# Designing a minibinder against a Granulicatella recombinase

Target, the recombinase from Granulicatella: MDQLNNNKNRLQKEKNSVENKIRDNRNALNEYEQISKKSKQLLESILEVFHNSSDTATFQEIYHSQIHEENKMKKEFESEYIALRKKNILLEEQINDMKKEQRNREGREV

Starting binder: MDEEEMSESEEAEEEKRKMEKLLEMADELLEPLDDLDDDDGELGDEGKRYLKKRKKRVRELAELIKEAM

All structures and binding effects here are model predictions, so experiments might show something different.

1. What happens when the starting binder, our template, takes E46F+L51I? In its second helix, E46 rests on target F77, and L51 on target E31 and Y32. The pair is predicted to be neutral, and the template changes only when a candidate improves on it. F46 spreads over target E76, F77 and E80, while I51 only grazes target Y32 and I35, so gain and loss may cancel.

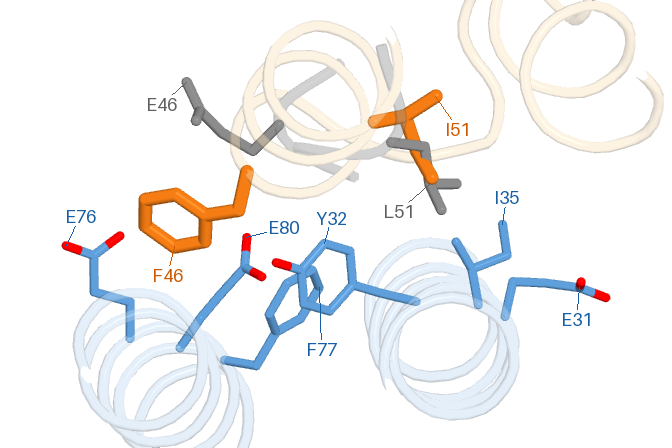
E46F+L51I near target Y32, I35, E76 and F77, with old side chains gray, new ones orange and target residues blue. Dashes in these pictures mark polar contacts in a single prediction; the text follows the consensus of the predictions, so the two can differ.

2. How does L33V+M69L fare, given that L33 in the binder's first helix leans on target I35 and terminal M69 has no stable partner? It is predicted to be strongly deleterious. The candidate cannot be placed reliably on the target, so there are no new contacts to explain the result.

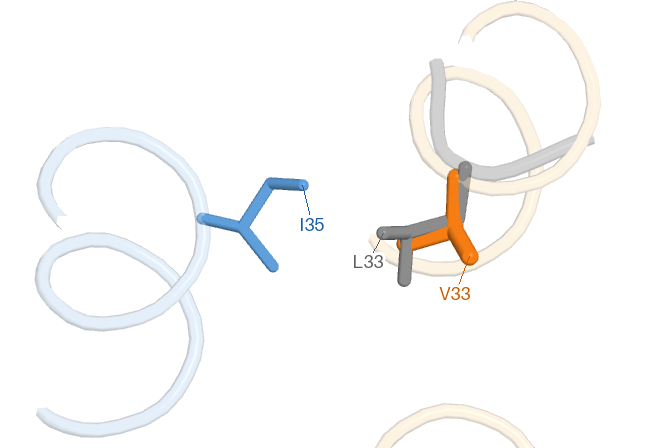
L33V beside target I35.

3. What about P32A+L51Q, where binder P32 touches target I35 and binder L51 touches target E31 and Y32? The modelled interaction gets weaker. Both new residues only brush target I35, and Q51 hardly reaches target Y32. A smaller side chain and a more polar one probably cover this hydrophobic patch less well.

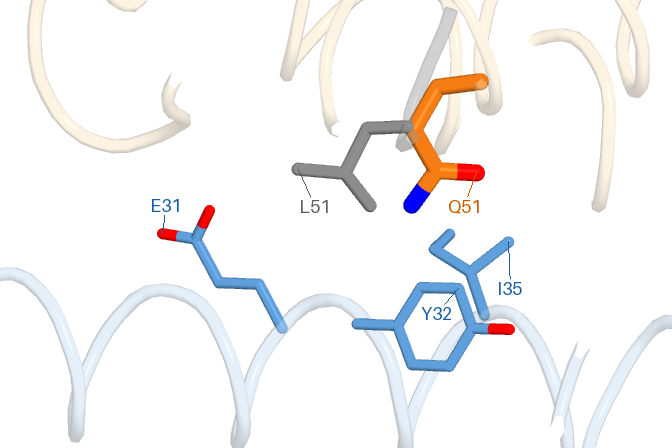
L51Q with target E31, Y32 and I35.

4. Binder loop residue G44 skims target D24, and R57 in the second helix skims target E69, so what does G44V+R57Y do? The predicted effect is neutral. V44 meets target E76 and F77, and Y57 meets target I62. The loop, however, loses its backbone hydrogen bond to target N27, which may offset the added packing.

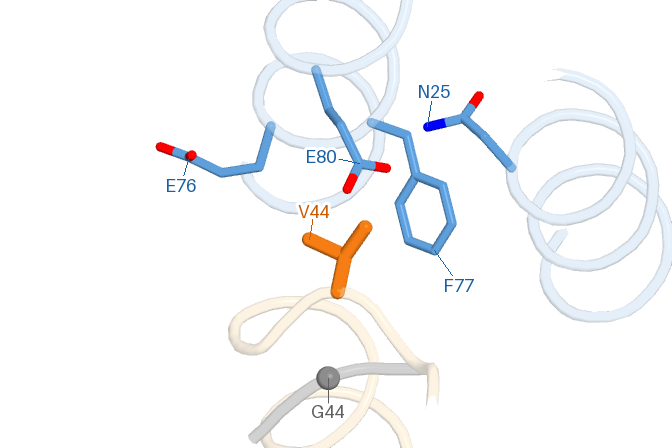
G44V near target E76 and F77, with the old binder laid onto the new pose.

5. What follows from L36F+Y50E? Binder loop residue L36 has no lasting contact, while Y50 lies against target Y32, M73 and F77 and hydrogen-bonds to target E76. The modelled interaction gets much weaker, and no reliable arrangement emerges. Replacing an aromatic ring with a negative charge near target glutamates is a plausible cause, though L36F may contribute.

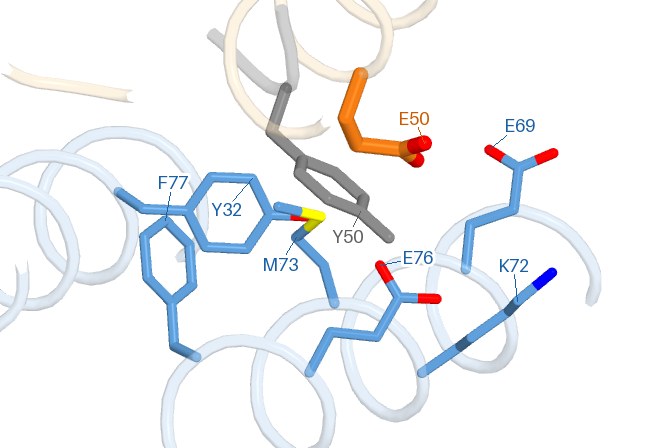
Y50E among target Y32, E69, M73, E76 and F77.

6. How does the binder's loop respond to L36N+G41Y, when L36 has no regular partner and G41 only brushes target R23 and D24? This candidate is predicted to be strongly deleterious. Neither new side chain settles on the target, and binder L22 and L29 lose target L42 and I35, respectively. Changing the loop may disturb how the first helix sits.

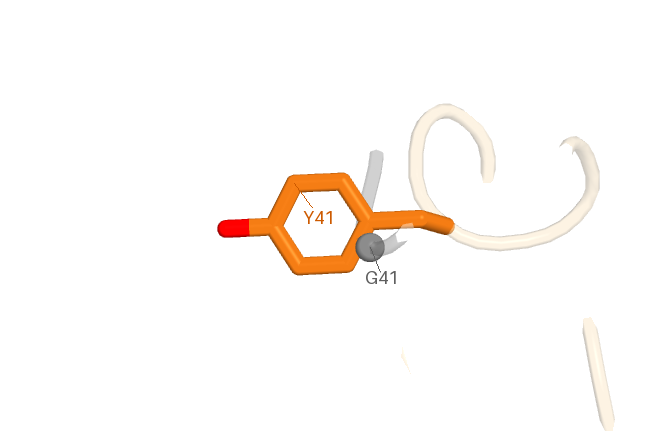
G41Y, with the old binder laid onto the new pose and no target residue close enough to draw.

7. And G41A+L43V, which changes the same glycine along with L43, a loop residue lying on target N27 and A28? The modelled interaction stays about the same. A41 finds no stable partner, and V43 keeps both of leucine's, suggesting that the loop tolerates modest changes in size.

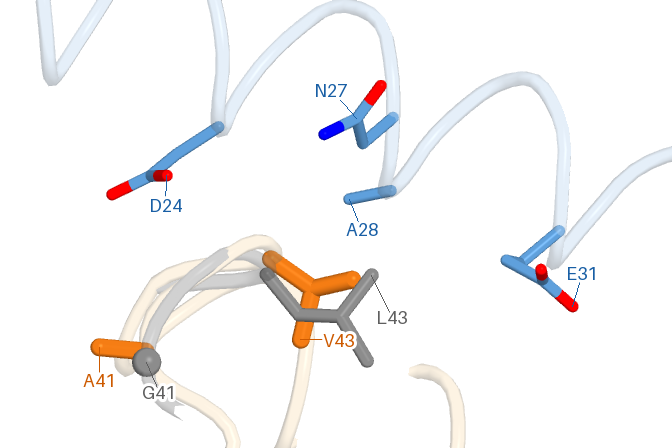
G41A+L43V near target D24, N27, A28 and E31.

8. What does E42D+L51Y bring, where the backbone of binder E42 hydrogen-bonds to target N27 and binder L51 sits on target E31 and Y32? The pair is predicted to be deleterious. D42 loses that bond, and Y51 merely skims target A28, E31, Y32 and I35. The larger ring apparently fits less closely than leucine.

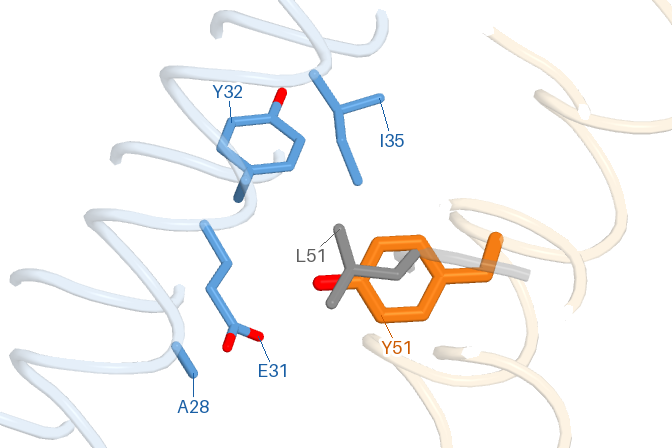
L51Y beside target A28, E31, Y32 and I35.

9. What of L22V+E42H, which alters that loop glutamate and a first-helix leucine nestled among target L42, S45, I46 and V49? The modelled interaction weakens. H42 finds several partners, including a backbone hydrogen bond to target N25, but V22 retains only target S45 and I46. New loop contacts probably cannot repay the lost hydrophobic packing.

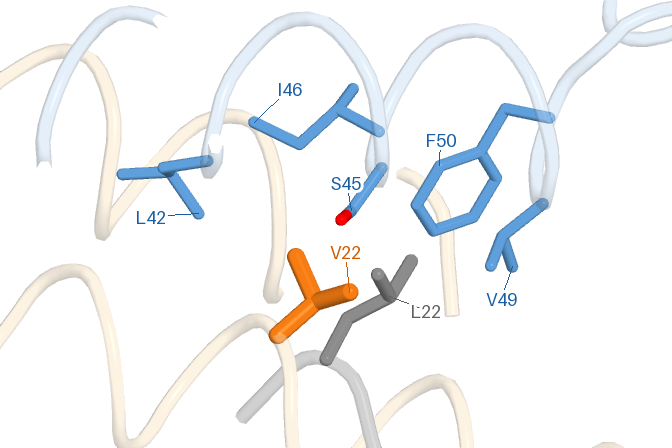
L22V against target L42, S45, I46 and V49.

10. How does L43S+E60L turn out, with binder L43 resting on target N27 and A28, and E60 in the second helix lacking a steady partner? It is predicted to be beneficial, and both edits enter the template. S43 makes no lasting contact, L60 lightly touches target I62, and binder Y50 trades target Y32 for a hydrogen bond to target S36. Releasing the loop or removing a charge near an acidic surface could help, but the two effects cannot be separated.

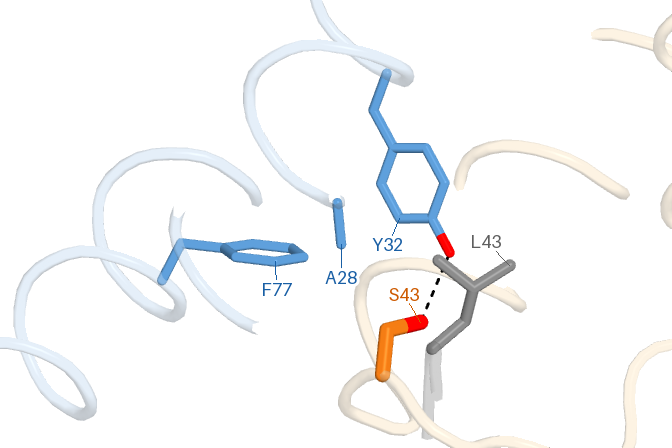
L43S with target A28, Y32 and F77, the old binder laid onto the new pose.

11. In this template, binder M25 touches target L42 and S45, and binder R57 touches target I62, so what does M25I+R57E do? The modelled interaction gets weaker. E57 adds a hydrogen bond to target Q66, but I25 loses target S45, and binder R54 loses its salt bridge to target E69. Shorter reach and an added negative charge may both cost something.

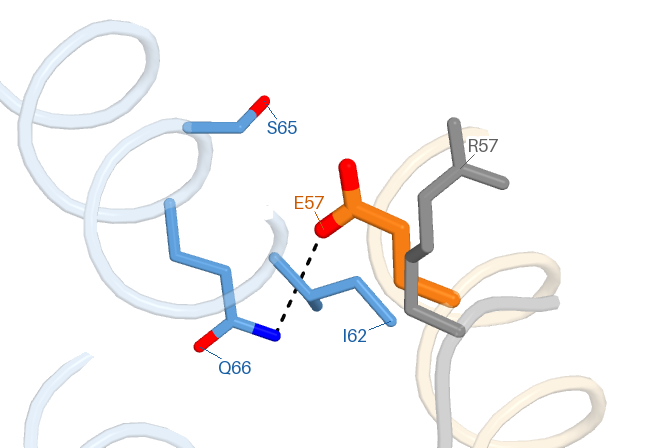
R57E near target I62, S65 and Q66.

12. What happens with R54H+L61I in the second helix? R54 touches target Q66 and pairs with target E69, while L61 sits among target L43, I46, F59 and I62. The candidate is predicted to be deleterious. H54 reaches target I35 and hydrogen-bonds to target S39 but gives up the salt bridge, and I61 loses target I46 and F59. Either loss could be responsible.

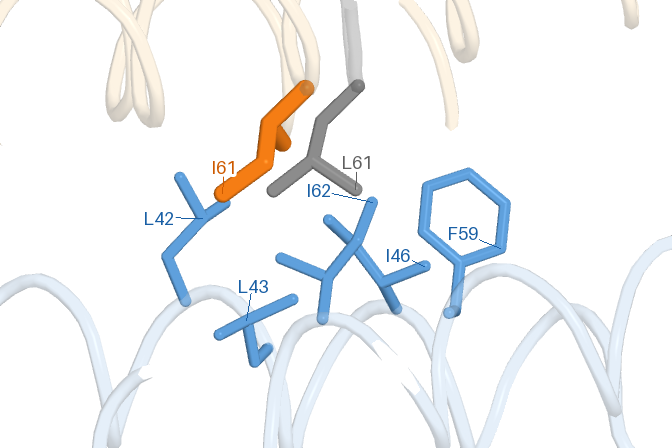
L61I among target L43, I46, F59 and I62.

13. Binder P32 now has no stable contact, and G47 in the second helix just grazes target Y32, M73 and F77, so how does P32D+G47A fare? The modelled interaction becomes weaker. Yet D32 forms a salt bridge with target K38, and A47 settles against target Y32 and F77. The contacts give no clear explanation, although binder Y50 and L51 lose some packing.

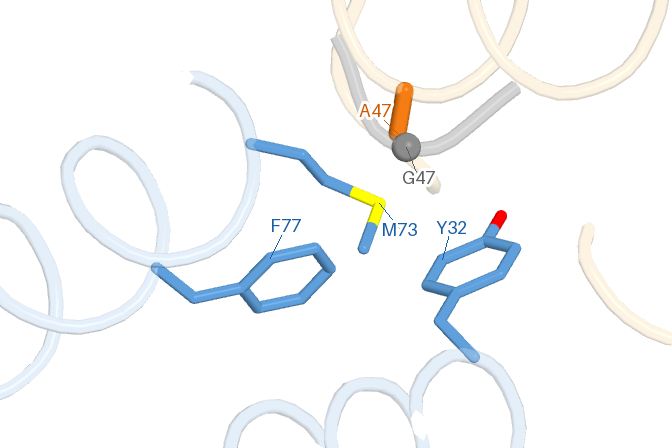
G47A facing target Y32, M73 and F77.

14. What is the effect of Y50R+R57E? Binder Y50 hydrogen-bonds to target S36 and lies along target E69, E70 and M73, while binder R57 rests on target I62. The pair is predicted to be strongly deleterious. The binder shifts, R50 forms salt bridges with target E76 and E80, and E57 ends up near the like charge of target E69. The new bridges may draw the helix away from a better position.

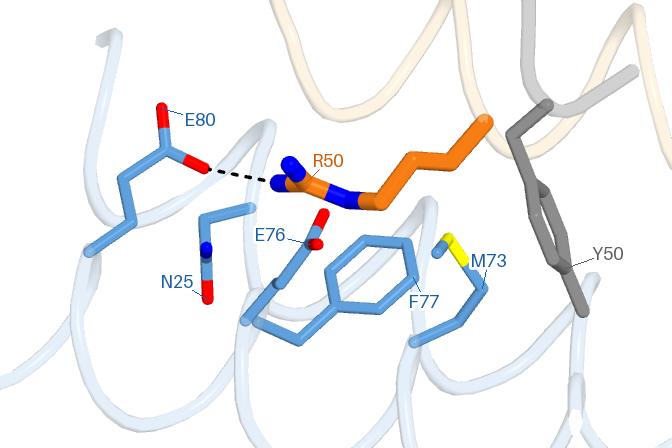
Y50R near target M73, E76, F77 and E80, with the old binder laid onto the new pose.

15. What about R54F+L61V, replacing the arginine paired with target E69 and the leucine surrounded by target L43, I46, F59 and I62? The predicted effect is deleterious. F54 lies against target I35, S39 and Q66 but cannot form a salt bridge, and V61 keeps only target I46 and I62. Valine is probably too short to span this patch.

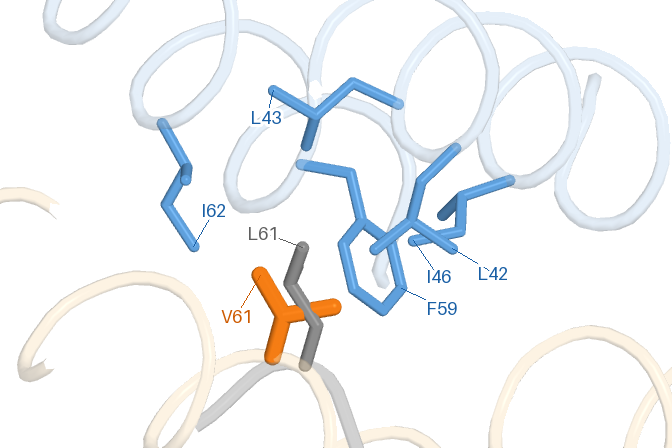
L61V with target L43, I46, F59 and I62.

16. How does L22F+Y50R do, with binder L22 on target S45, I46, V49 and F50, and binder Y50 bonded to target S36? The modelled interaction gets far weaker. F22 still lies on much the same patch, but the binder shifts again as R50 pairs with target E76 and E80. The repeated pattern points toward Y50R, without isolating it.

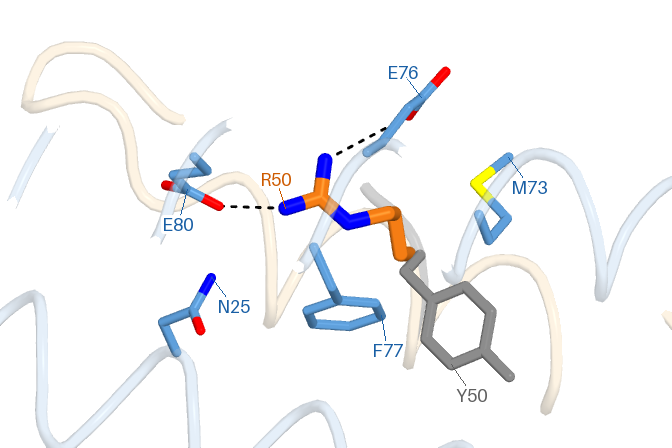
Y50R beside target E76, F77 and E80, with the old binder overlaid on the new pose.

17. What comes of L29I+L64I, where L29 in the first helix touches target K38 and S39, and L64 in the second touches target F59? The modelled interaction gets stronger, and both edits join the template. Each isoleucine keeps the old partners, and I29 adds target L42. Binder M25 also reaches target Q41, and binder R54 hydrogen-bonds to target Q66. The different branching may seat the helices more snugly, though neither edit can be credited alone.

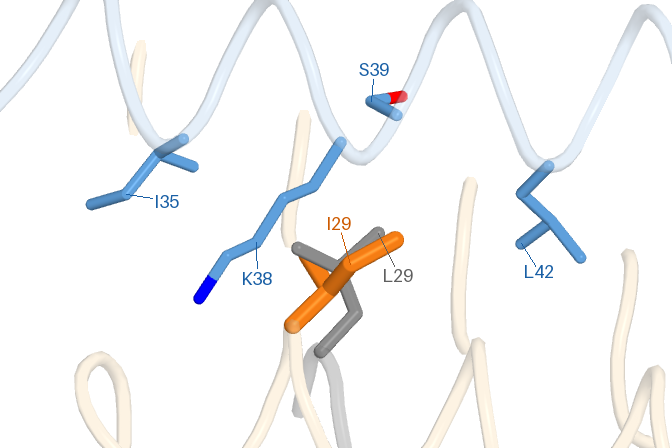
L29I near target I35, K38, S39 and L42.

18. What does E15L+L22F do to the first helix, where E15 has no steady partner and L22 contacts target L42, S45, I46 and V49? It is predicted to be strongly deleterious, and the candidate has no dependable placement. Phenylalanine might crowd the site, but it did pack there in candidate 16, so the cause remains uncertain.

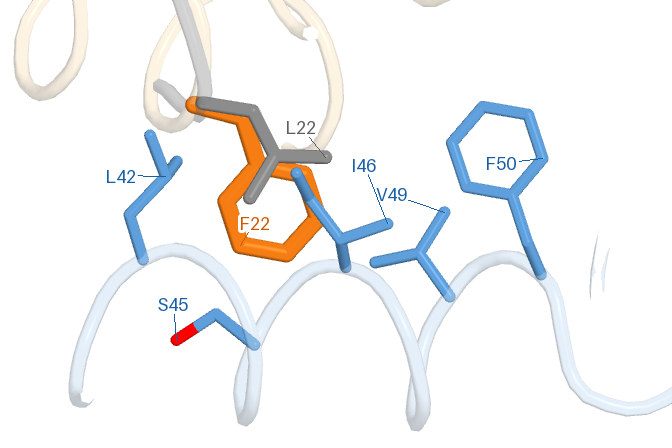
L22F near target L42, S45, I46 and V49, with the candidate laid onto the template's pose.

19. How does R54Q+L61I fare, given that binder R54 bonds to target Q66 and E69, and binder L61 covers target L43, I46, F59 and I62? The modelled interaction weakens. Q54 hydrogen-bonds to target S39 and Q66 but lacks the salt bridge, and I61 loses target I46. Charge at 54 and leucine's shape at 61 may both matter, but these positions only ever change together.

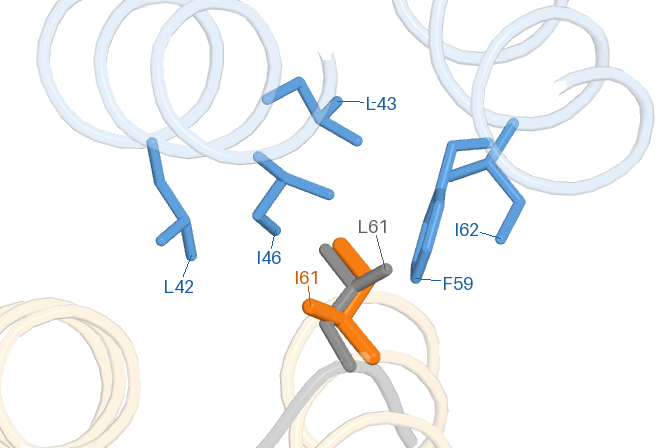
L61I beside target L43, I46, F59 and I62.

The best design overall is candidate 17, which carries L29I+L43S+E60L+L64I and is predicted to bind better than the start: MDEEEMSESEEAEEEKRKMEKLLEMADEILEPLDDLDDDDGESGDEGKRYLKKRKKRVRLLAEIIKEAM

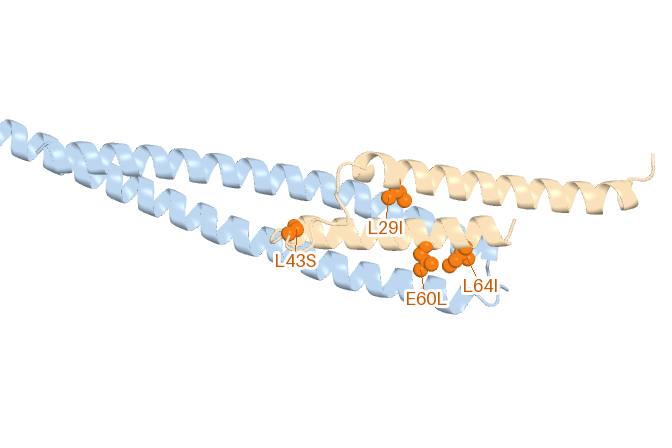
The final complex, with the target pale blue, the binder pale orange and side chains that differ from the start as orange spheres.

The predictions favor a binder whose two helices cover the target's hydrophobic surface. On the first helix, they favor leucine at 22 against target L42, I46 and V49, supported by binder M19, M25 and I29. On the second, they favor leucine at 61 against target L43, I46, F59 and I62, with binder I64, I65 and A68 extending the cover over target F59 and F50.

Toward the binder's loop, they favor tyrosine at 50 for target S36 and M73, leucine at 51 for target Y32 and I35, and positive side chains at 53 and 54 for target E69. The loop itself needs no steady contact, and serine at 43 does well together with leucine at 60.

Edits to avoid, each seen only as part of a pair, are a charge at binder position 50, glutamate at 57, a smaller or bulkier residue at 22, and replacing R54 alongside a β-branched residue at 61. In these models, a new salt bridge or hydrogen bond often fails to make up for packing lost elsewhere.